Designing a minibinder against Neisseria gonorrhoeae orotate phosphoribosyltransferase

A lysine on a loop stands at the center of this site on Neisseria gonorrhoeae orotate phosphoribosyltransferase, offering a binder a positive charge, a long aliphatic stem and a backbone open to hydrogen bonding. All structures and outcomes here are computed, not measured.

The target sequence: MTDFRQDFLKFSLAQNVLKFGEFTTKAGRRSPYFFNAGLFNDGASTLQLAKFYAQSIIESGIRFDMLFGPAYKGIILAAATAMMLAEKGVNVPFAYNRKEAKDRGEGGVLVGAPLKGRVLIIDDVISAGTSVRESIKLIEAEGATPAGVAIALDRMEKGTGKLSAVQEVEKQYGLPVAPIASLNDLFILLQNNPEFGQFLEPVRTYRRQYGVE

The starting minibinder, 71 residues long: MKSDKELLSDLQEVVEKAAKKHKGDPDIYEKLKDSVFEYLAEYNDDDDDDDDVVVLYKDDDGNFAVALLDQ

Here is the predicted structure of the unmutated complex.
Amino acid sequence: MTDFRQDFLKFSLAQNVLKFGEFTTKAGRRSPYFFNAGLFNDGASTLQLAKFYAQSIIESGIRFDMLFGPAYKGIILAAATAMMLAEKGVNVPFAYNRKEAKDRGEGGVLVGAPLKGRVLIIDDVISAGTSVRESIKLIEAEGATPAGVAIALDRMEKGTGKLSAVQEVEKQYGLPVAPIASLNDLFILLQNNPEFGQFLEPVRTYRRQYGVE
Amino acid sequence: MKSDKELLSDLQEVVEKAAKKHKGDPDIYEKLKDSVFEYLAEYNDDDDDDDDVVVLYKDDDGNFAVALLDQ
């Protein structure tokens, strides 16, 4: 049986999307790794990423009727993932939004299928949760129901409080979050792959300081 | 709460001051990184892009500059 979470992390490293090193974050932390989903930027990498999302979504057991991808990163993710879900026999509509309403300020920014039923939000990560909260508001304003959130990586890292952004969303909205991989999966990768072994202790130290359970 | 543009302006000032202070130091790059880190460690902000990475580099004119990379 293939461990798609480990395959995703190896793929992310090969694409230079996931990097080890010393990164000073805007929050004033020295992170031993950096994940930039914006570097999935060609046809082959986008296709493979969509396959990982589709597999993760199906394995999550989240029941949903359609996808919603918040602009901008979620637009490509929603469309590409819908294609790979259809290949697996799960043909669902998708929608997304435009960020700018050109001084109109209205929710008339929706593009794609009408928001109906159970809507799965798809995005690359959850940082402070603003994108997720805005998506939930938009879904509910259309009379639909948020079903959950699919993301690429759960960093399992506390924000300003005791919880991660993922945990805050789960607690505040009662919604499941389905990551393709998490920090726990990264530890497994580091333990099993000697070429990255030098990063095991920096990541362990970082998790000890900022991690969540 | 500062915008990214305002934050980058503040960080650029931090880097410029530190570059003058450490002029001629063979470890100047590490000293500038430390100054950026110290400023950010005191910066008390909770927003969506807190995971963004601050990059220190030399521009085409040889001056130290900062940028943000999304996570």
């Amino acid at each position: 049986m293939t461990d798609f979470r480990q395959d995703f992390l190896k793929f992310s490293l090969a694409q230079n999307v996931l990097k080890f090193g010393e990164f000073t974050t805007k929050a004033g932390r020295r992170s031993p790794y950096f994940f930039n989903a914006g570097l999935f930027n060609d046809g082959a990498s986008t296709l493979q990423l969509a396959k990982f999302y589709a597999q993760s979504i199906i394995e999550s057991g989240i029941r949903f009727d359609m996808l919603f991808g918040p602009a901008y990163k979620g637009i490509i993710l929603a469309a590409a993932t819908a294609m790979m879900l259809a290949e697996k026999g799960v043909n669902v509509p998708f929608a997304y939004n435009r960020k700018e309403a050109k001084d109109r300020g209205e929710g008339g920014v929706l593009v794609g299928a009408p928001l109906k039923g159970r809507v799965l939000i798809i995005d690359d990560v959850i940082s402070a949760g603003t994108s997720v909260r805005e998506s939930i508001k938009l879904i509910e304003a259309e009379g639909a129901t948020p079903a959950g959130v699919a993301i690429a990586l759960d960093r399992m890292e506390k924000g300003t409080g005791k919880l991660s952004a993922v945990q805050e969303v789960e607690k505040q909205y009662g919604l499941p979050v389905a990551p393709i991989a998490s920090l726990n999966d990264l530890f497994i990768l580091l333990q099993n792959n000697p070429e990255f072994g030098q990063f095991l202790e920096p990541v362990r130290t970082y998790r000890r300081q900022y991690g969540v359970e | 709460m500062k915008s990214d543009k305002e934050l980058l302006s503040d960080l650029q000032e931090v880097v410029e001051k530190a570059a003058k202070k450490h002029k001629g130091d063979p470890d100047i790059y590490e000293k500038l990184k430390d100054s950026v880190f110290e400023y950010l460690a005191e910066y008390n902000d909770d927003d969506d892009d807190d995971d963004d990475v601050v990059v220190l580099y030399k521009d085409d004119d040889g001056n130290f500059a900062v940028a943000l990379l999304d996570q």

That lysine, target Lys26, forms salt bridges with binder Asp4, Asp47 and Asp49. The binder's aspartate-rich loop also reaches target Ser127 and Thr130, its second helix lies along target Gly28 to Arg30, and its strands meet target Phe23 and Phe34. Each mutant is built on the best design so far, the incumbent, and compared with it.

The first mutant changes valine 54 to threonine, and its predicted binding is weaker than the incumbent's. Binder Val54, on the first strand, pairs backbone to backbone with target Thr24, whereas the mutant cannot be placed reliably. Threonine has a similar shape and could make the same bond, so the contacts do not explain the loss.

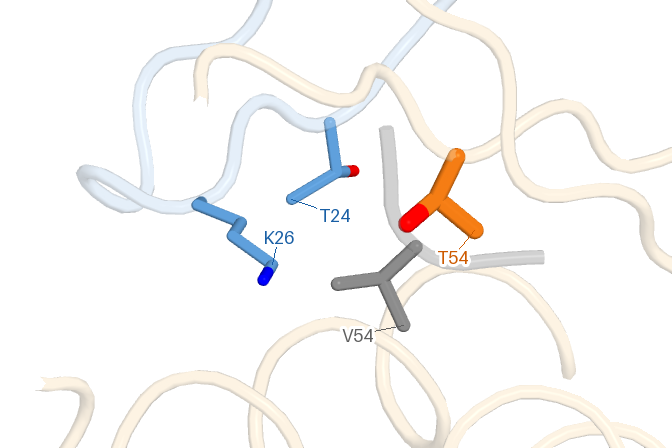
Valine 54 to threonine near target Thr24 and Lys26, with the old side chain gray, the new one orange and target residues blue. Dashes in these pictures mark polar contacts in a single prediction; the text follows the consensus of the predictions, so the two can differ.

With aspartate 52 to phenylalanine and valine 54 to asparagine in place, the binder is predicted to underperform the incumbent. The original residues hydrogen-bond through their backbones to target Lys26 and Thr24, respectively. The mutant's position is uncertain, and either swap might disturb this pairing where the binder's loop becomes a strand.

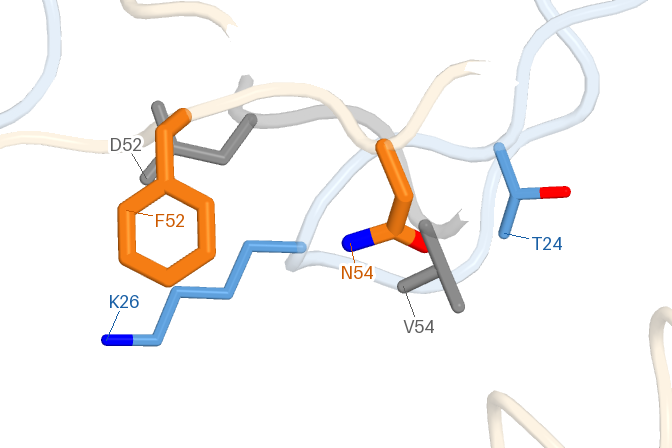
Aspartate 52 to phenylalanine and valine 54 to asparagine, with target Thr24 and Lys26.

Swap leucine 40 to glutamine and valine 53 to alanine, and the design ends up a weaker binder in the model. Binder Leu40, on the second helix, only grazes target Thr24 to Gly28, while Val53 rests against target Phe23 and Phe34. No dependable complex emerges. Lost hydrophobic packing is plausible at either position.

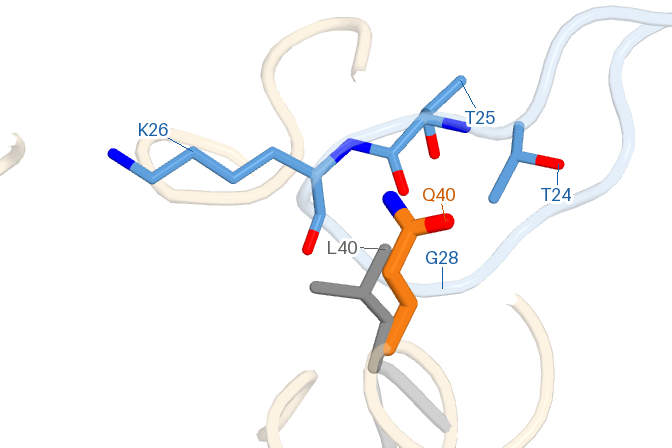
Leucine 40 to glutamine, overlaid on the earlier design's pose, with target Thr24, Thr25, Lys26 and Gly28.

With aspartate 34 to asparagine and phenylalanine 37 to glycine, the binder is expected to grip the target worse. Binder Asp34 forms a salt bridge with target Arg30, and Phe37 covers target Gly28 to Arg30. The mutant, which has no settled placement, gives up both charge and ring, and glycine may also loosen the helix.

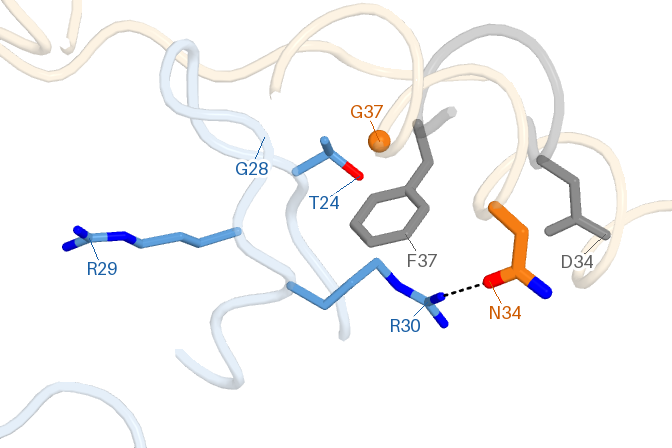
Aspartate 34 to asparagine and phenylalanine 37 to glycine, with target Thr24, Gly28, Arg29 and Arg30.

Per the model, changing leucine 7 to lysine and aspartate 50 to serine probably lowers affinity. Binder Leu7, on the first helix, leans on target Lys26, while loop residue Asp50 bonds to the backbone of target Lys26 and Ala27. The new contacts are unresolved. Repulsion between the lysines is possible, but neither swap is tested alone.

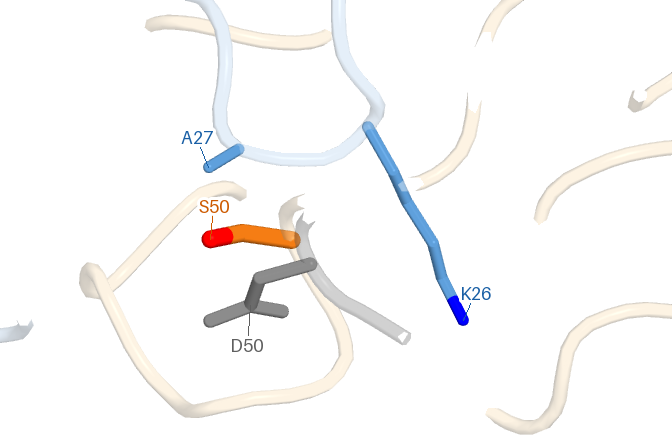
Aspartate 50 to serine, overlaid on the earlier design's pose, with target Lys26 and Ala27.

The next mutant changes alanine 41 to lysine, and its computed binding is on par with the incumbent's. Either residue at this position on the second helix merely brushes target Gly28, so the added charge seems to find no partner. The starting design stays.

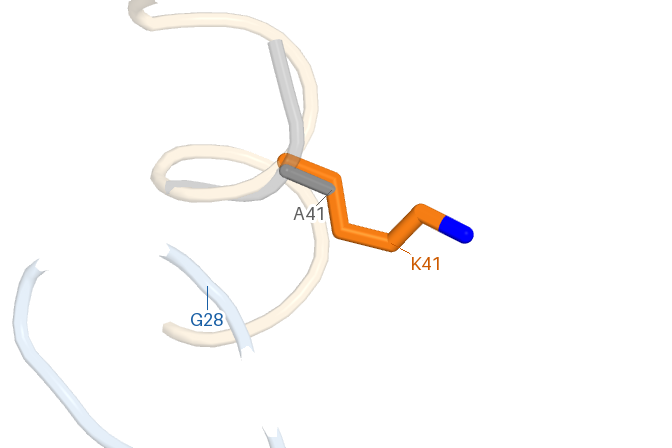
Alanine 41 to lysine, beside target Gly28.

With phenylalanine 37 to arginine and aspartate 49 to lysine in place, the modelled binder falls behind the incumbent. Binder Phe37 lies against target Arg29 and Arg30, and Asp49 pairs with target Lys26. Both swaps put positive charge beside positive charge, a likely penalty, although the mutant's geometry is too uncertain to confirm it.

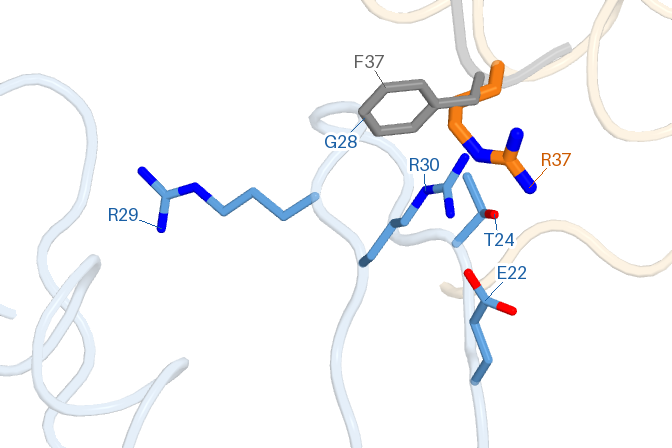
Phenylalanine 37 to arginine, with target Glu22, Thr24, Gly28, Arg29 and Arg30.

Swap aspartate 45 to asparagine and aspartate 50 to lysine, and the result is a stronger predicted binder. In the binder's loop, Asp45 has no lasting contact, whereas Asn45 lightly touches target Lys26 and Ala27. Lys50 keeps the backbone bonds to those residues and trades packing against Ala27 for a hydrogen bond to the backbone of target Ser127. That bond may help, as may less crowding of negative charge within the loop. Credit belongs to the pair, and this mutant becomes the incumbent.

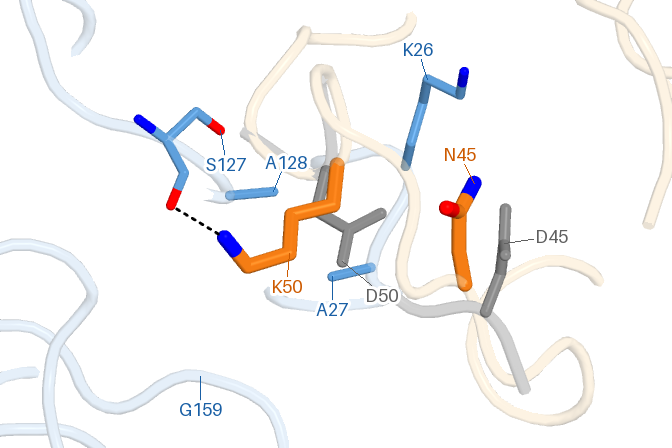
Aspartate 45 to asparagine and aspartate 50 to lysine, with target Lys26, Ala27, Ser127, Ala128 and Gly159.

With aspartate 4 to glutamate and aspartate 48 to valine, the binder's predicted grip is far worse. Binder Asp4 bridges to target Lys26 from the first helix, while Asp48 bonds through its backbone to target Ser127 and nestles against Ala128 and Thr130. The model finds no trustworthy arrangement for the mutant. Valine may suit that polar patch poorly, but the longer glutamate could also contribute.

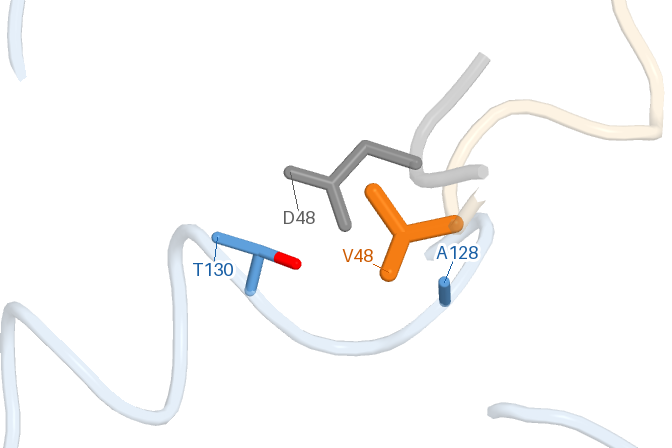
Aspartate 48 to valine, with target Ala128 and Thr130.

According to the model, changing lysine 33 to histidine and asparagine 45 to tyrosine probably lowers affinity sharply. Binder Lys33, on the second helix, only skims target Glu22 and Arg30, and Asn45 is similarly peripheral to target Lys26 and Ala27. The mutant has no reliable placement, and such light contacts do not explain so large a drop.

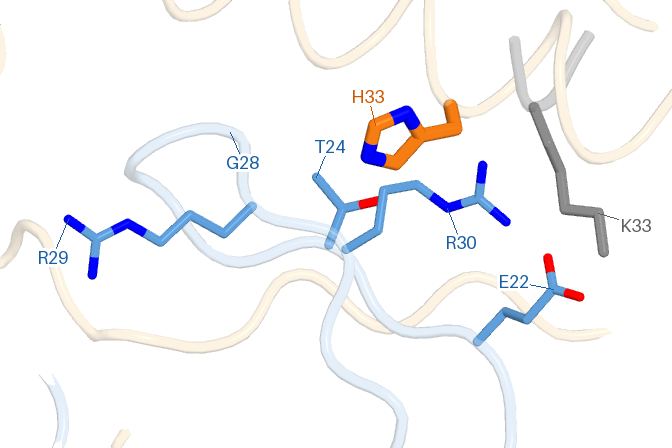
Lysine 33 to histidine, with target Glu22, Thr24, Gly28, Arg29 and Arg30.

For the mutant combining aspartate 48 to serine with glutamine 71 to isoleucine, computed binding is weaker than the incumbent's. Binder Ser48 loses the aspartate's bond to target Ser127 and its close fit against Ala128 and Thr130. At the binder's end, Gln71 sits against target Phe34 and Phe35 and hydrogen-bonds to Arg155 and the Phe35 backbone; Ile71 makes only a backbone bond to target Lys73. These losses apparently outweigh new packing between binder Asp51 and target Arg155.

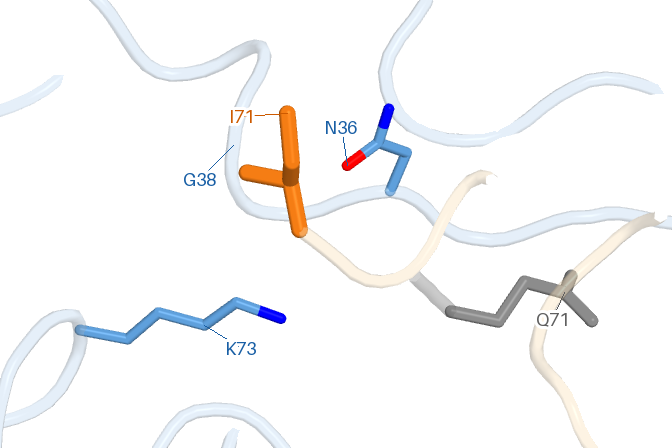
Glutamine 71 to isoleucine, with the old binder overlaid on the new pose, near target Asn36, Gly38 and Lys73.

With lysine 50 to proline in place, the binder is predicted to match the incumbent. Proline preserves the backbone bonds to target Lys26 and Ala27 and replaces the Ser127 hydrogen bond with packing against Ser127 and Ala128. Elsewhere, binder Asp48 gains a backbone bond to target Ala128, while Gln71 loses its bond to target Phe35. The changes seem to cancel, and Lys50 stays.

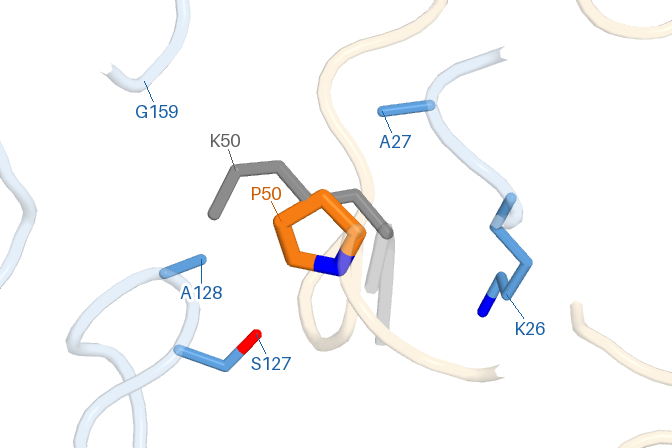
Lysine 50 to proline, with target Lys26, Ala27, Ser127, Ala128 and Gly159.

Swap alanine 41 to lysine and asparagine 44 to proline, and predicted binding ends up far stronger. Binder Lys41 still hardly reaches target Gly28. Pro44, however, settles against target Ala27 where Asn44 has no steady contact, and neighboring Asn45 gains a backbone bond to target Lys26. Proline may stiffen the loop in a useful shape. The earlier neutral result for Lys41 points toward Pro44, though the background differs and the swaps could cooperate. Both enter the incumbent.

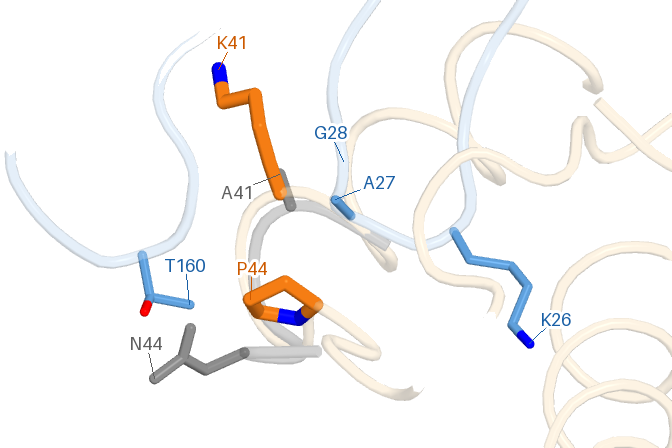
Alanine 41 to lysine and asparagine 44 to proline, with target Lys26, Ala27, Gly28 and Thr160.

With glutamate 30 to glutamine, the binder grips the target better in the model. Binder Glu30, on the second helix, lies close to the similarly charged target Glu22. Glutamine has about the same reach but is neutral and hydrogen-bonds to Glu22, apparently turning repulsion into attraction. The swap is carried forward.

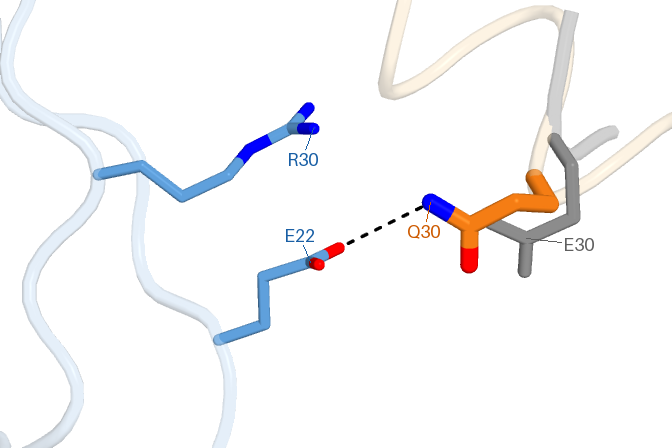
Glutamate 30 to glutamine, with target Glu22 and Arg30.

Per the model, changing aspartate 48 to glutamate and lysine 50 to proline probably reduces affinity. Binder Asp48 hydrogen-bonds to target Ser127 and Thr130, which Glu48 only grazes, while Pro50 retains the backbone bonds to target Lys26 and Ala27. Binder Phe37 also loses its packing against target Gly28, and Asp70 its bond to target Asn36. Since Pro50 is tolerated in an earlier incumbent, glutamate's extra length is the likelier cause. Neither swap is kept.

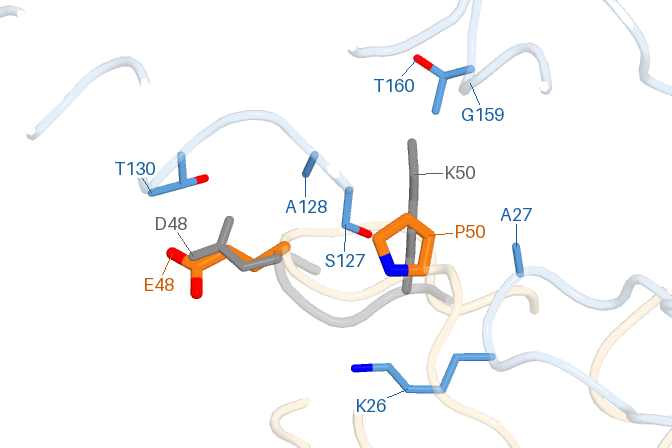
Aspartate 48 to glutamate and lysine 50 to proline, with target residues including Lys26, Ala27, Ser127, Ala128 and Thr130.

The best design overall carries Gln30, Lys41, Pro44, Asn45 and Lys50. It is predicted to bind far better than the start, and its interface is modelled with confidence.

Its sequence: MKSDKELLSDLQEVVEKAAKKHKGDPDIYQKLKDSVFEYLKEYPNDDDDKDDVVVLYKDDDGNFAVALLDQ

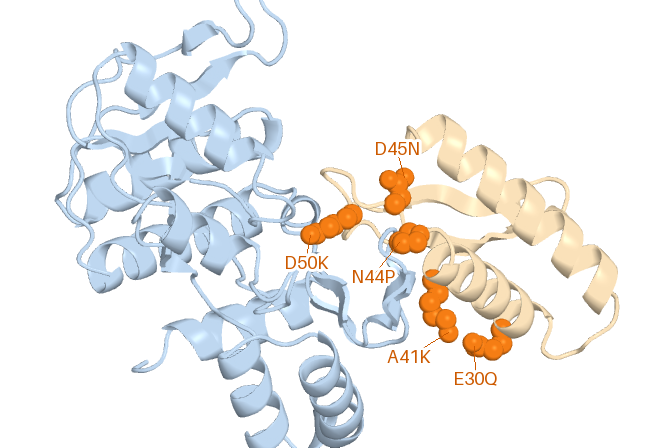
The whole final complex, with the target pale blue, the binder pale orange and side chains that differ from the start as orange spheres.

The predictions favor a binder that wraps the loop around target Lys26. Binder positions 45, 50, 52 and 54 pair with the target backbone between Thr24 and Ala27, acids at 4 and 47 meet the lysine's charge, and leucines at 7, 40 and 68 pack around it. Position 50 accepts lysine or proline, and proline at 44, introduced alongside Lys41, fits against target Ala27.

Around this core, the models favor a neutral amide at binder position 30 facing target Glu22, an acid at 34 and an aromatic ring at 37 against target Arg30, and valines at 53 and 54. They also favor a short aspartate at 48 beside target Ser127 and Thr130, and glutamine at 71 beside target Phe35 and Arg155. Most of these preferences rest on paired swaps and remain tentative. The changes to avoid are an acid at 30, polar residues at 54, tyrosine at 45 together with histidine at 33, replacement of Asp48, and positive charge at 7, 37 or 49, where the target is already basic.